The target is a polymerase beta nucleotidyltransferase domain-containing protein from Thermodesulfovibrio, possibly just one domain of it. The site combines helical surface with a largely hydrophobic strand.

Target sequence: MKELIEKEKILSKIRDILIKYGNSIKFAYLFGSVAKGHSDEYSDIDIGIYFAENLSDEVKNSVRFEIMDTLEPYKVDICYLDSDDIDPEIFLEATDGIPIIINDEETLYDARIKYVHLFEELKSLA

Starting nanobody (VHH), numbered sequentially rather than by an antibody scheme: QVQLQESGGGLVQPGGSLRLSCAASGTGFMLHYLGWYRQAPGKERELVASILLNGNADYAESVEGRFTISRDNVKNTLYLQMNSLKPEDTAMYYCRDQVRQSWGQGTQVTVSS

Backbone model:
Amino acid sequence: MKELIEKEKILSKIRDILIKYGNSIKFAYLFGSVAKGHSDEYSDIDIGIYFAENLSDEVKNSVRFEIMDTLEPYKVDICYLDSDDIDPEIFLEATDGIPIIINDEETLYDARIKYVHLFEELKSLA
Amino acid sequence: QVQLQESGGGLVQPGGSLRLSCAASGTGFMLHYLGWYRQAPGKERELVASILLNGNADYAESVEGRFTISRDNVKNTLYLQMNSLKPEDTAMYYCRDQVRQSWGQGTQVTVSS
């Protein structure tokens, strides 16, 4: 089983794509079953991306399509970490994963603090 | 930007142990994802072990159970404990900041009778 080598290949391919977009990507993570080394079949590849403010849907779609095309035959699921509607648990799960790129550490840490607080608040209301 | 310095390599007999260290300097930020690589003569550089900031580690199949990666976030130091060494482990060993793609200079490990 070559799980570490396959993860490294996947990370390298995604990184090569994302680095071309510069500061349009604040940070990105690989998470889910592939990140945890659970890959006995063609598992979904879960990628969280935090995009810069005011980025057009056209640019976000271009990033999404390039990643999906490059990683065939894997099924790719891209989570927008910058979404105002993101589930706090999903944000925390993604950012506990494997970092692909981190261009803005301050935004990352501020967002994690916010979502830890929101997650704990939601748990107390349940 | 980040500077990485390996140490702890040397000559050891089969079945022996070594502990490699990698000191990081020149950074005001956390080292989110670190790895140890090795390159034997005539071969490609390969990832041996990696570790996340929270301590979660992964290993190449060839070293699992024999090598242990760890980190000291206070000292900004990465370690590789290498036990039950085999001649096949002979290589130049490098540490790497996976996010910044920064390499150390390497430290030689030679396993020979």

The target's strand presents I98, P99, I100 and I102, with D96 and G97 just before it. Its helices supply L4, K7, E8, R15 and E105. All structures and binding outcomes here are computed, and none is measured.

The first candidate changes L to Y at position 52 in CDR2, where the leucine packs against target I98. In predicted binding, this is a large step backward from the starting design. No reliable pose emerges, perhaps because the ring is too bulky for this contact.

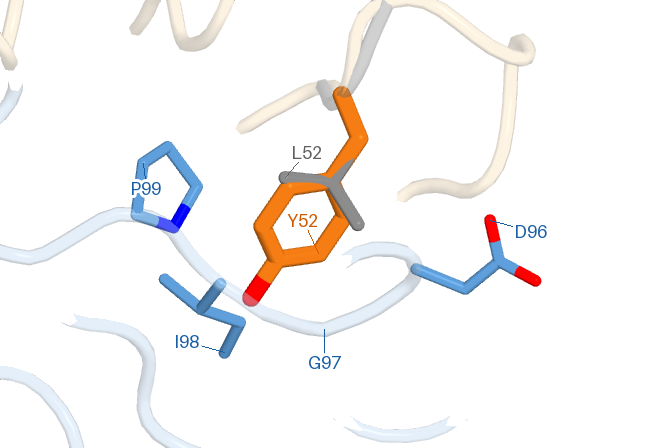
L to Y at position 52, overlaid on the starting pose near target D96 to P99, with the old side chain gray, the new one orange and target residues blue. Here and below, any dashes link polar atoms that lie close in one sampled model; the text goes by what most predictions agree on, which may be fewer bonds.

The next candidate changes L to N at position 52, the same contact with target I98. Versus the starting design, it is predicted to be a much weaker binder, and its placement is uncertain. Asparagine is close to leucine in size but polar, suggesting that hydrophobic character matters as well as shape.

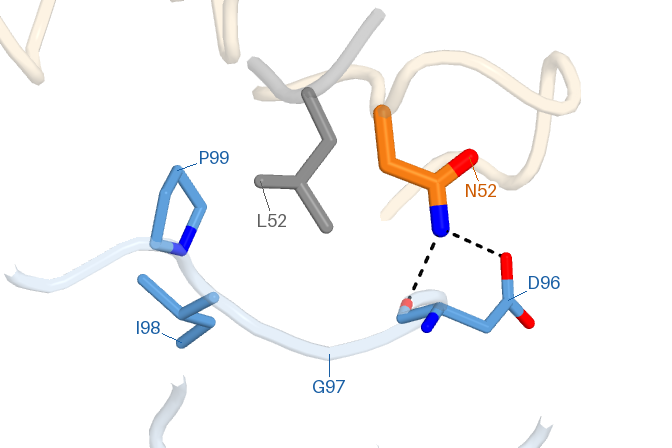
L to N at position 52, near target D96 to P99.

Two edits follow: H to Y at position 32 in CDR1 and R to Y at position 100 in CDR3. The histidine packs against target I102 and Y109 and hydrogen-bonds to the latter, while the arginine forms a salt bridge with target E105. The pair is predicted to enhance affinity, and both edits enter the current lead. Binder Y32 now lies against target I102 and E105, and both new tyrosines hydrogen-bond to E105. Tyrosine may suit this boundary by offering a ring to the isoleucine and a hydroxyl to the carboxylate, though neither edit can be credited alone.

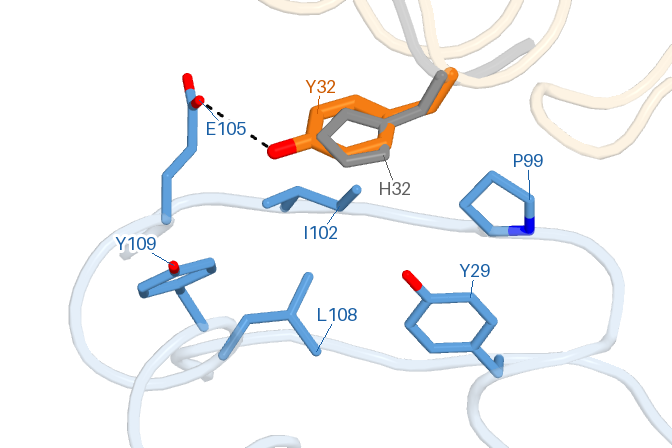
H to Y at position 32, near target I102, E105 and Y109.

Another candidate changes Y to S at position 33 in CDR1 and L to R at position 52. The tyrosine covers target I98 and P99, and the leucine now meets target G97 and I98. Together, the edits appear to strongly disfavor modelled binding, leaving no dependable pose. Both put polar groups against a nonpolar patch, so either could be responsible.

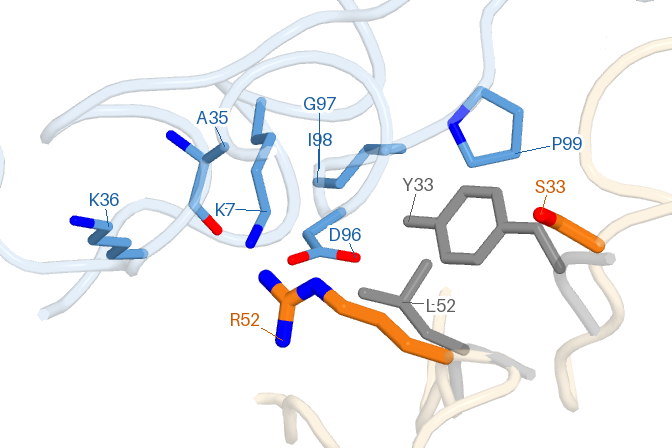
Y to S at position 33 and L to R at position 52, overlaid on the lead's pose near target G97, I98 and P99.

In CDR2, S to K at position 50 accompanies N to F at position 54. The original residues only graze target L4 and D96, respectively. Predicted binding after these edits is much weaker than the current lead's, with no clear placement. The larger side chains may crowd the interface, but such light contacts explain little.

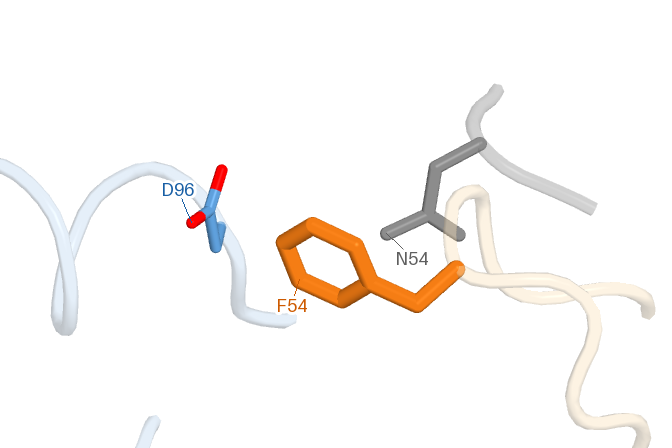
N to F at position 54, overlaid on the lead's pose near target D96.

Next is V to W at position 99 in CDR3, where the valine rests against target P99 and I102. In predicted binding, this is a large step backward from the current lead. The complex cannot be modelled with confidence, plausibly because the indole overfills a space that fits valine.

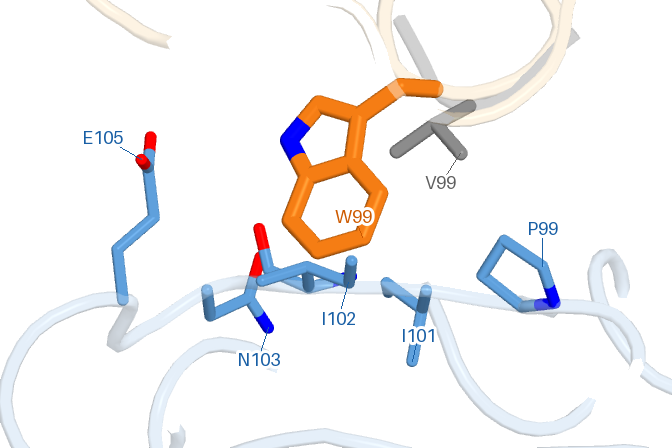
V to W at position 99, overlaid on the lead's pose near target P99 and I102.

The following candidate changes D to N at position 58 in CDR2 and Y to H at position 100. The aspartate contacts target L4 and forms a salt bridge with target K7, and the tyrosine hydrogen-bonds to target E105. Versus the current lead, this variant is predicted to be the weaker binder. Both new residues only brush those partners, and framework Y37 loses its packing on target E8. The lost charge pair and the shorter reach of histidine may both contribute.

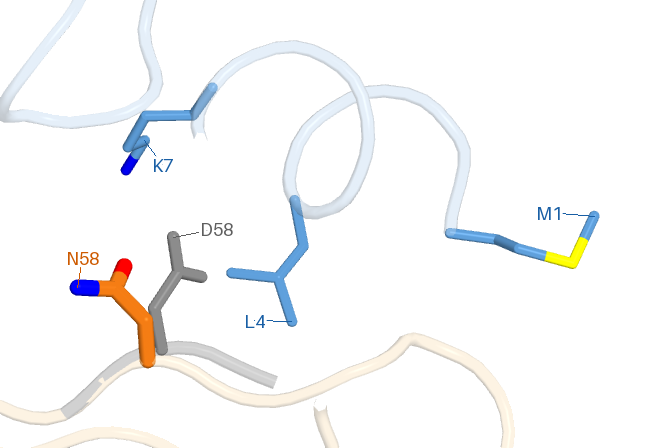
D to N at position 58, near target L4 and K7.

A single edit changes R to L at position 96, at the base of CDR3, where the arginine lightly touches target E8. It is predicted to diminish affinity. The leucine makes no consistent target contact, and the loss of so marginal an interaction does not clearly explain the result.

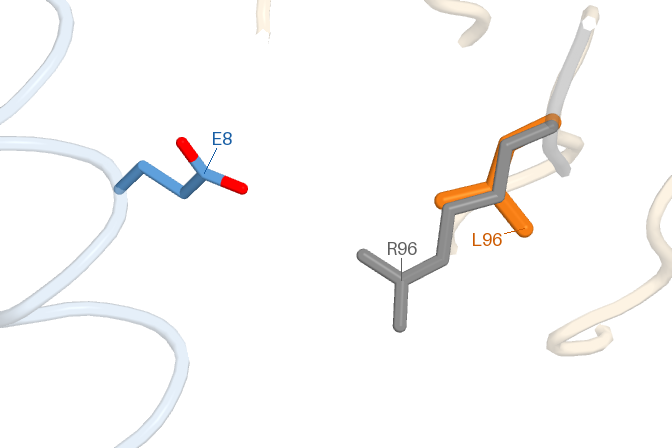
R to L at position 96, near target E8.

Y to F at position 33 is then paired with L to Y at position 52, altering the residues that cover target G97, I98 and P99. Together, they appear to strongly disfavor modelled binding, and no credible pose results. Tyrosine at 52 has a similar effect alone, so this says little about the hydroxyl of binder Y33.

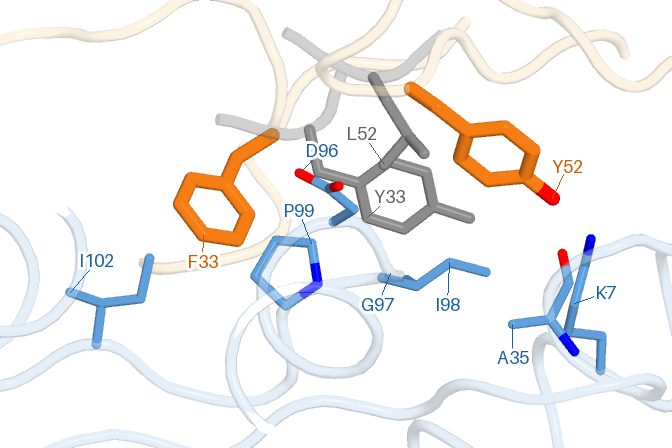
Y to F at position 33 and L to Y at position 52, overlaid on the lead's pose near target G97, I98 and P99.

Another pair is F to Y at position 29 in CDR1 and Y to L at position 100. The phenylalanine skims target E105, to which the tyrosine hydrogen-bonds. Predicted binding afterward is much weaker, and the pose is unresolved. Leucine's side chain cannot supply that bond, a possible but unisolated cause.

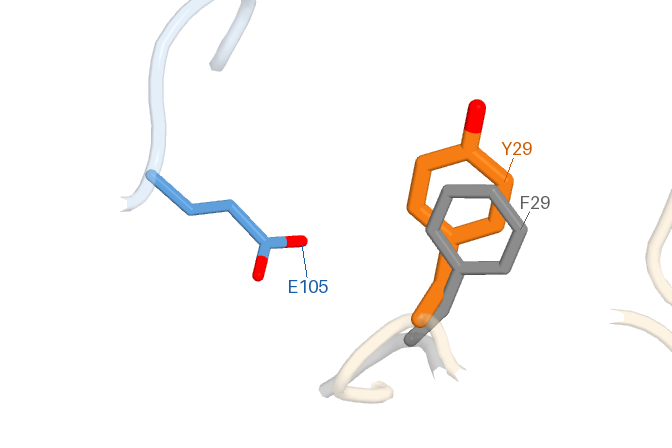
F to Y at position 29, near target E105.

The next candidate combines S to T at position 50, which grazes target L4, with V to A at position 99, which packs against target P99 and I102. In predicted binding, it falls far behind the current lead and lacks a reliable pose. Alanine may underfill the space that tryptophan seems to overfill, although threonine could share the blame.

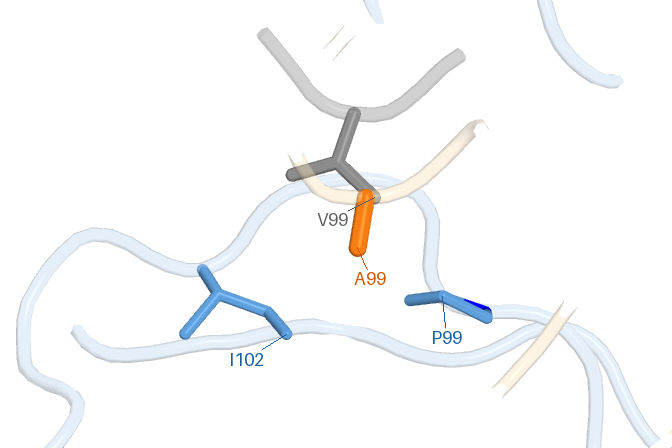
V to A at position 99, near target P99 and I102.

Y to G at position 33 removes the ring lying on target I98 and P99. Versus the current lead, this variant is predicted to be a much weaker binder, with no trustworthy placement. The lost packing is a likely cause, and glycine may also loosen CDR1.

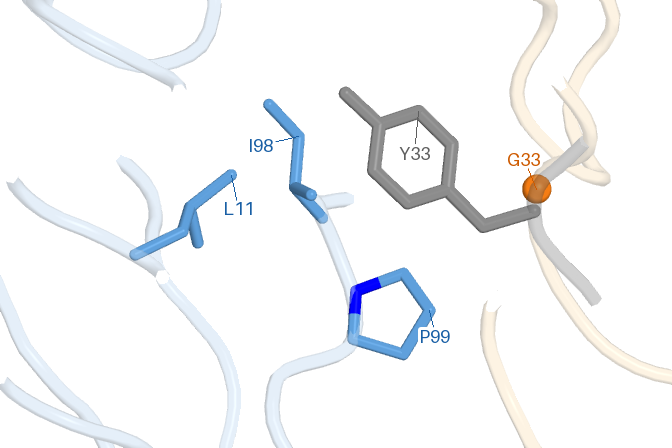
Y to G at position 33, overlaid on the lead's pose near target I98 and P99.

S to G at position 50 comes with R to K at position 96. The original residues lightly touch target L4 and E8, respectively. The pair is predicted to diminish affinity sharply and yields no settled pose. The contacts do not explain this, especially as lysine retains the charge.

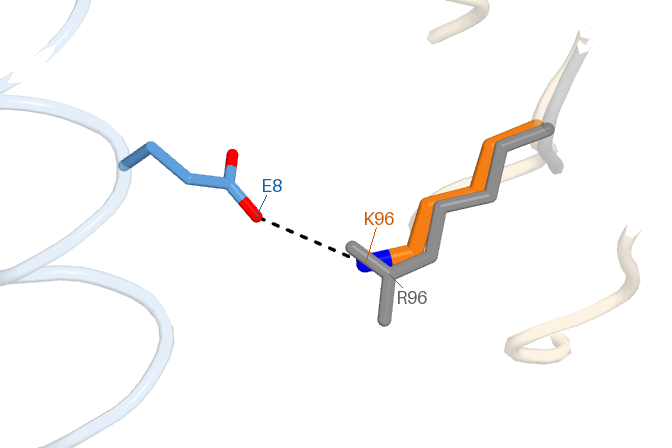
R to K at position 96, near target E8.

A further candidate changes L to A at position 53 in CDR2 and R to W at position 96. The leucine has no consistent target contact, and the arginine only brushes target E8. Together, the edits appear to favor modelled binding, and both join the current lead. Neither new residue steadily touches the target, but binder Q98 gains a hydrogen bond to the backbone of target I100. An indirect adjustment of CDR3 is plausible, though the responsible edit is unknown.

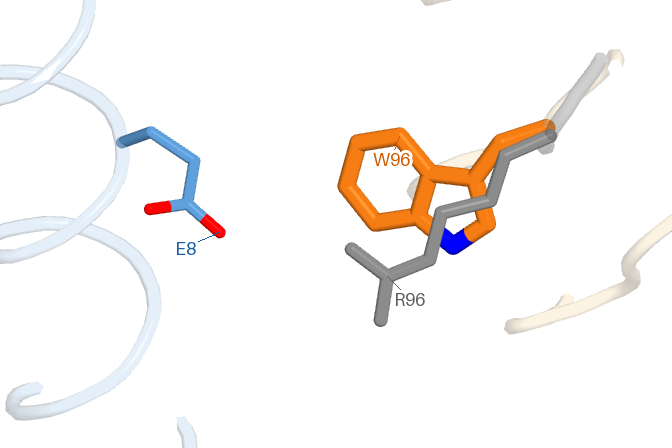
R to W at position 96, near target E8.

L to V at position 52 is combined with N to H at position 54. The leucine packs against target I98, and the asparagine grazes target D96. Predicted binding after these edits is much weaker than the new lead's, without a dependable pose. Valine may be too short to reach the isoleucine, but histidine's part cannot be separated.

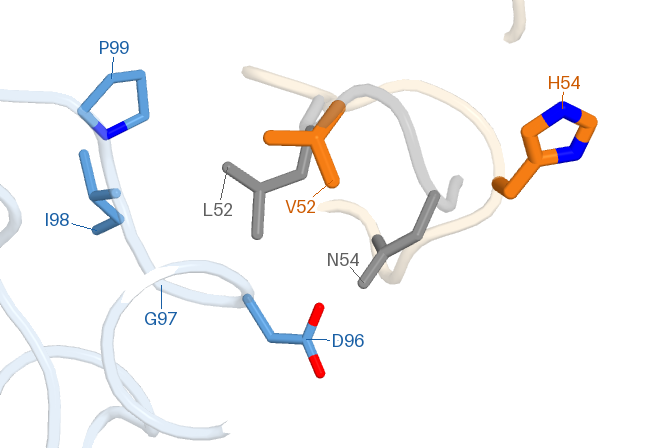
L to V at position 52 and N to H at position 54, overlaid on the lead's pose near target D96 and I98.

Next come L to A at position 52, against target I98, and D to E at position 58, the salt-bridge partner of target K7. In predicted binding, this is a large step backward, and placement is uncertain. Alanine gives up hydrophobic surface, while the longer glutamate may misplace its charge.

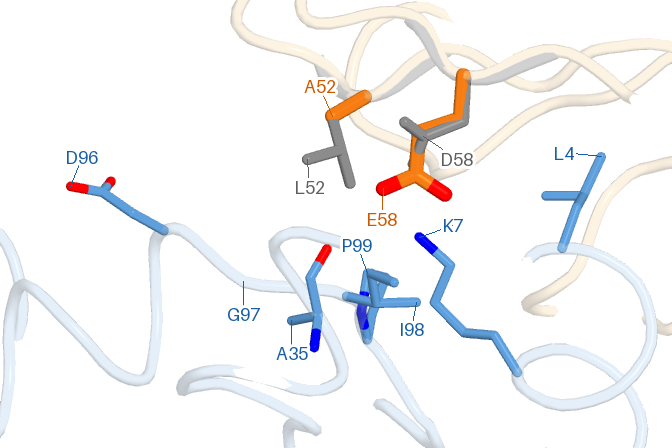
L to A at position 52 and D to E at position 58, overlaid on the lead's pose near target K7 and I98.

Another candidate changes M to A at position 30 in CDR1 and Y to S at position 100. The methionine skims target E105, and the tyrosine hydrogen-bonds to it. Versus the current lead, this is predicted to be a much weaker binder, with no convincing pose. Serine keeps a hydroxyl but probably lacks the reach, and alanine may also contribute.

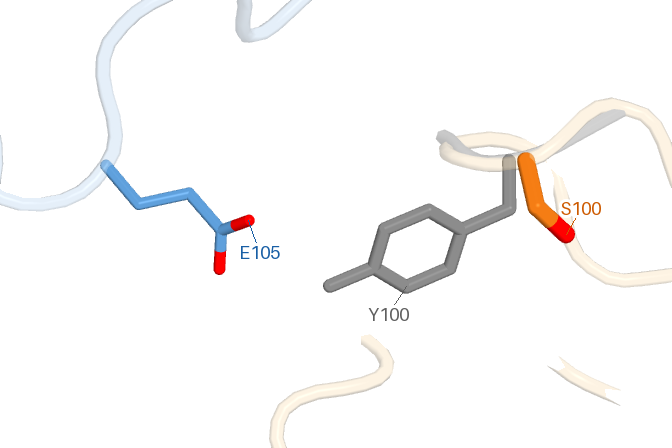
Y to S at position 100, overlaid on the lead's pose near target E105.

Y to V at position 59 alters a CDR2 residue that lightly touches target L4. The edit is predicted to enhance affinity and is carried forward. Valine's contact is just as light, but neighboring binder D58 regains packing against target L4, suggesting that the smaller side chain lets this segment settle closer.

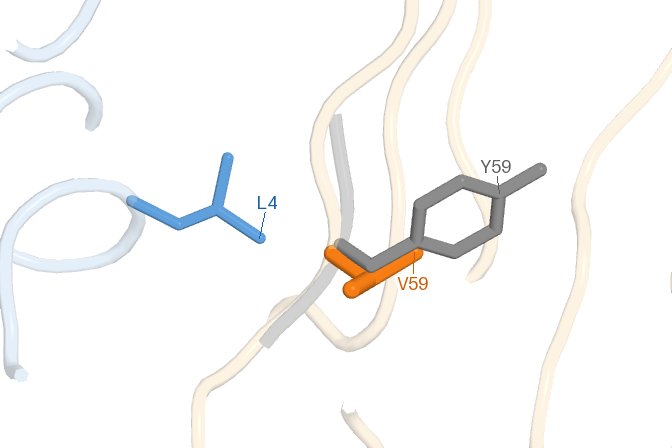
Y to V at position 59, near target L4.

This candidate is the best overall, with a confidently modelled interface and much better predicted binding than the start. It carries Y32, A53, V59, W96 and Y100.

Final sequence: QVQLQESGGGLVQPGGSLRLSCAASGTGFMLYYLGWYRQAPGKERELVASILANGNADVAESVEGRFTISRDNVKNTLYLQMNSLKPEDTAMYYCWDQVYQSWGQGTQVTVSS

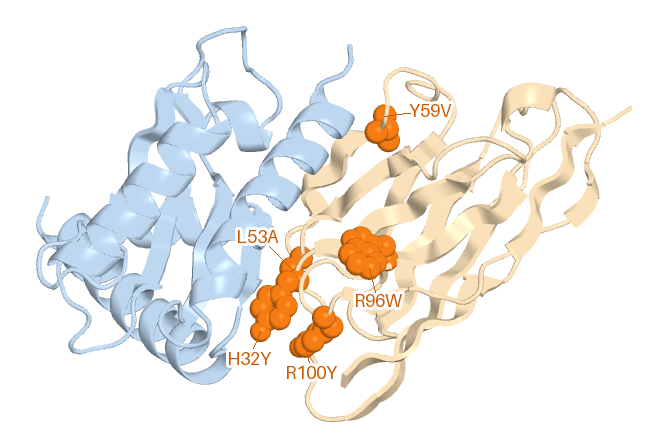
The final complex, with the target pale blue, the binder pale orange and side chains that differ from the start as orange spheres.

The predictions favor close-fitting nonpolar cover for the target's strand: an aromatic Y33 on target I98 and P99, a medium aliphatic L52 on target G97 and I98, and a compact V99 on target P99 and I102. Every candidate altering these three binder positions loses its pose, although often with a second edit present.

Around this core, they favor tyrosines at binder positions 32 and 100 bonding to target E105, an acidic D58 opposite target K7, and a backbone bond from binder Q98 to target I100. Binder Y37 and L47 against target E8 and L4, and binder Q101 against target R15, complete the interface but are never varied. Valine at 59 and the pairing of A53 with W96 seem to help indirectly.

The predictions argue against polar or bulky replacements at binder position 52, a large ring at 99 and removal of the ring at 33. With less certainty, since the edits come in pairs, they also disfavor shorter side chains at 100 and changes at 50, 54 or 58.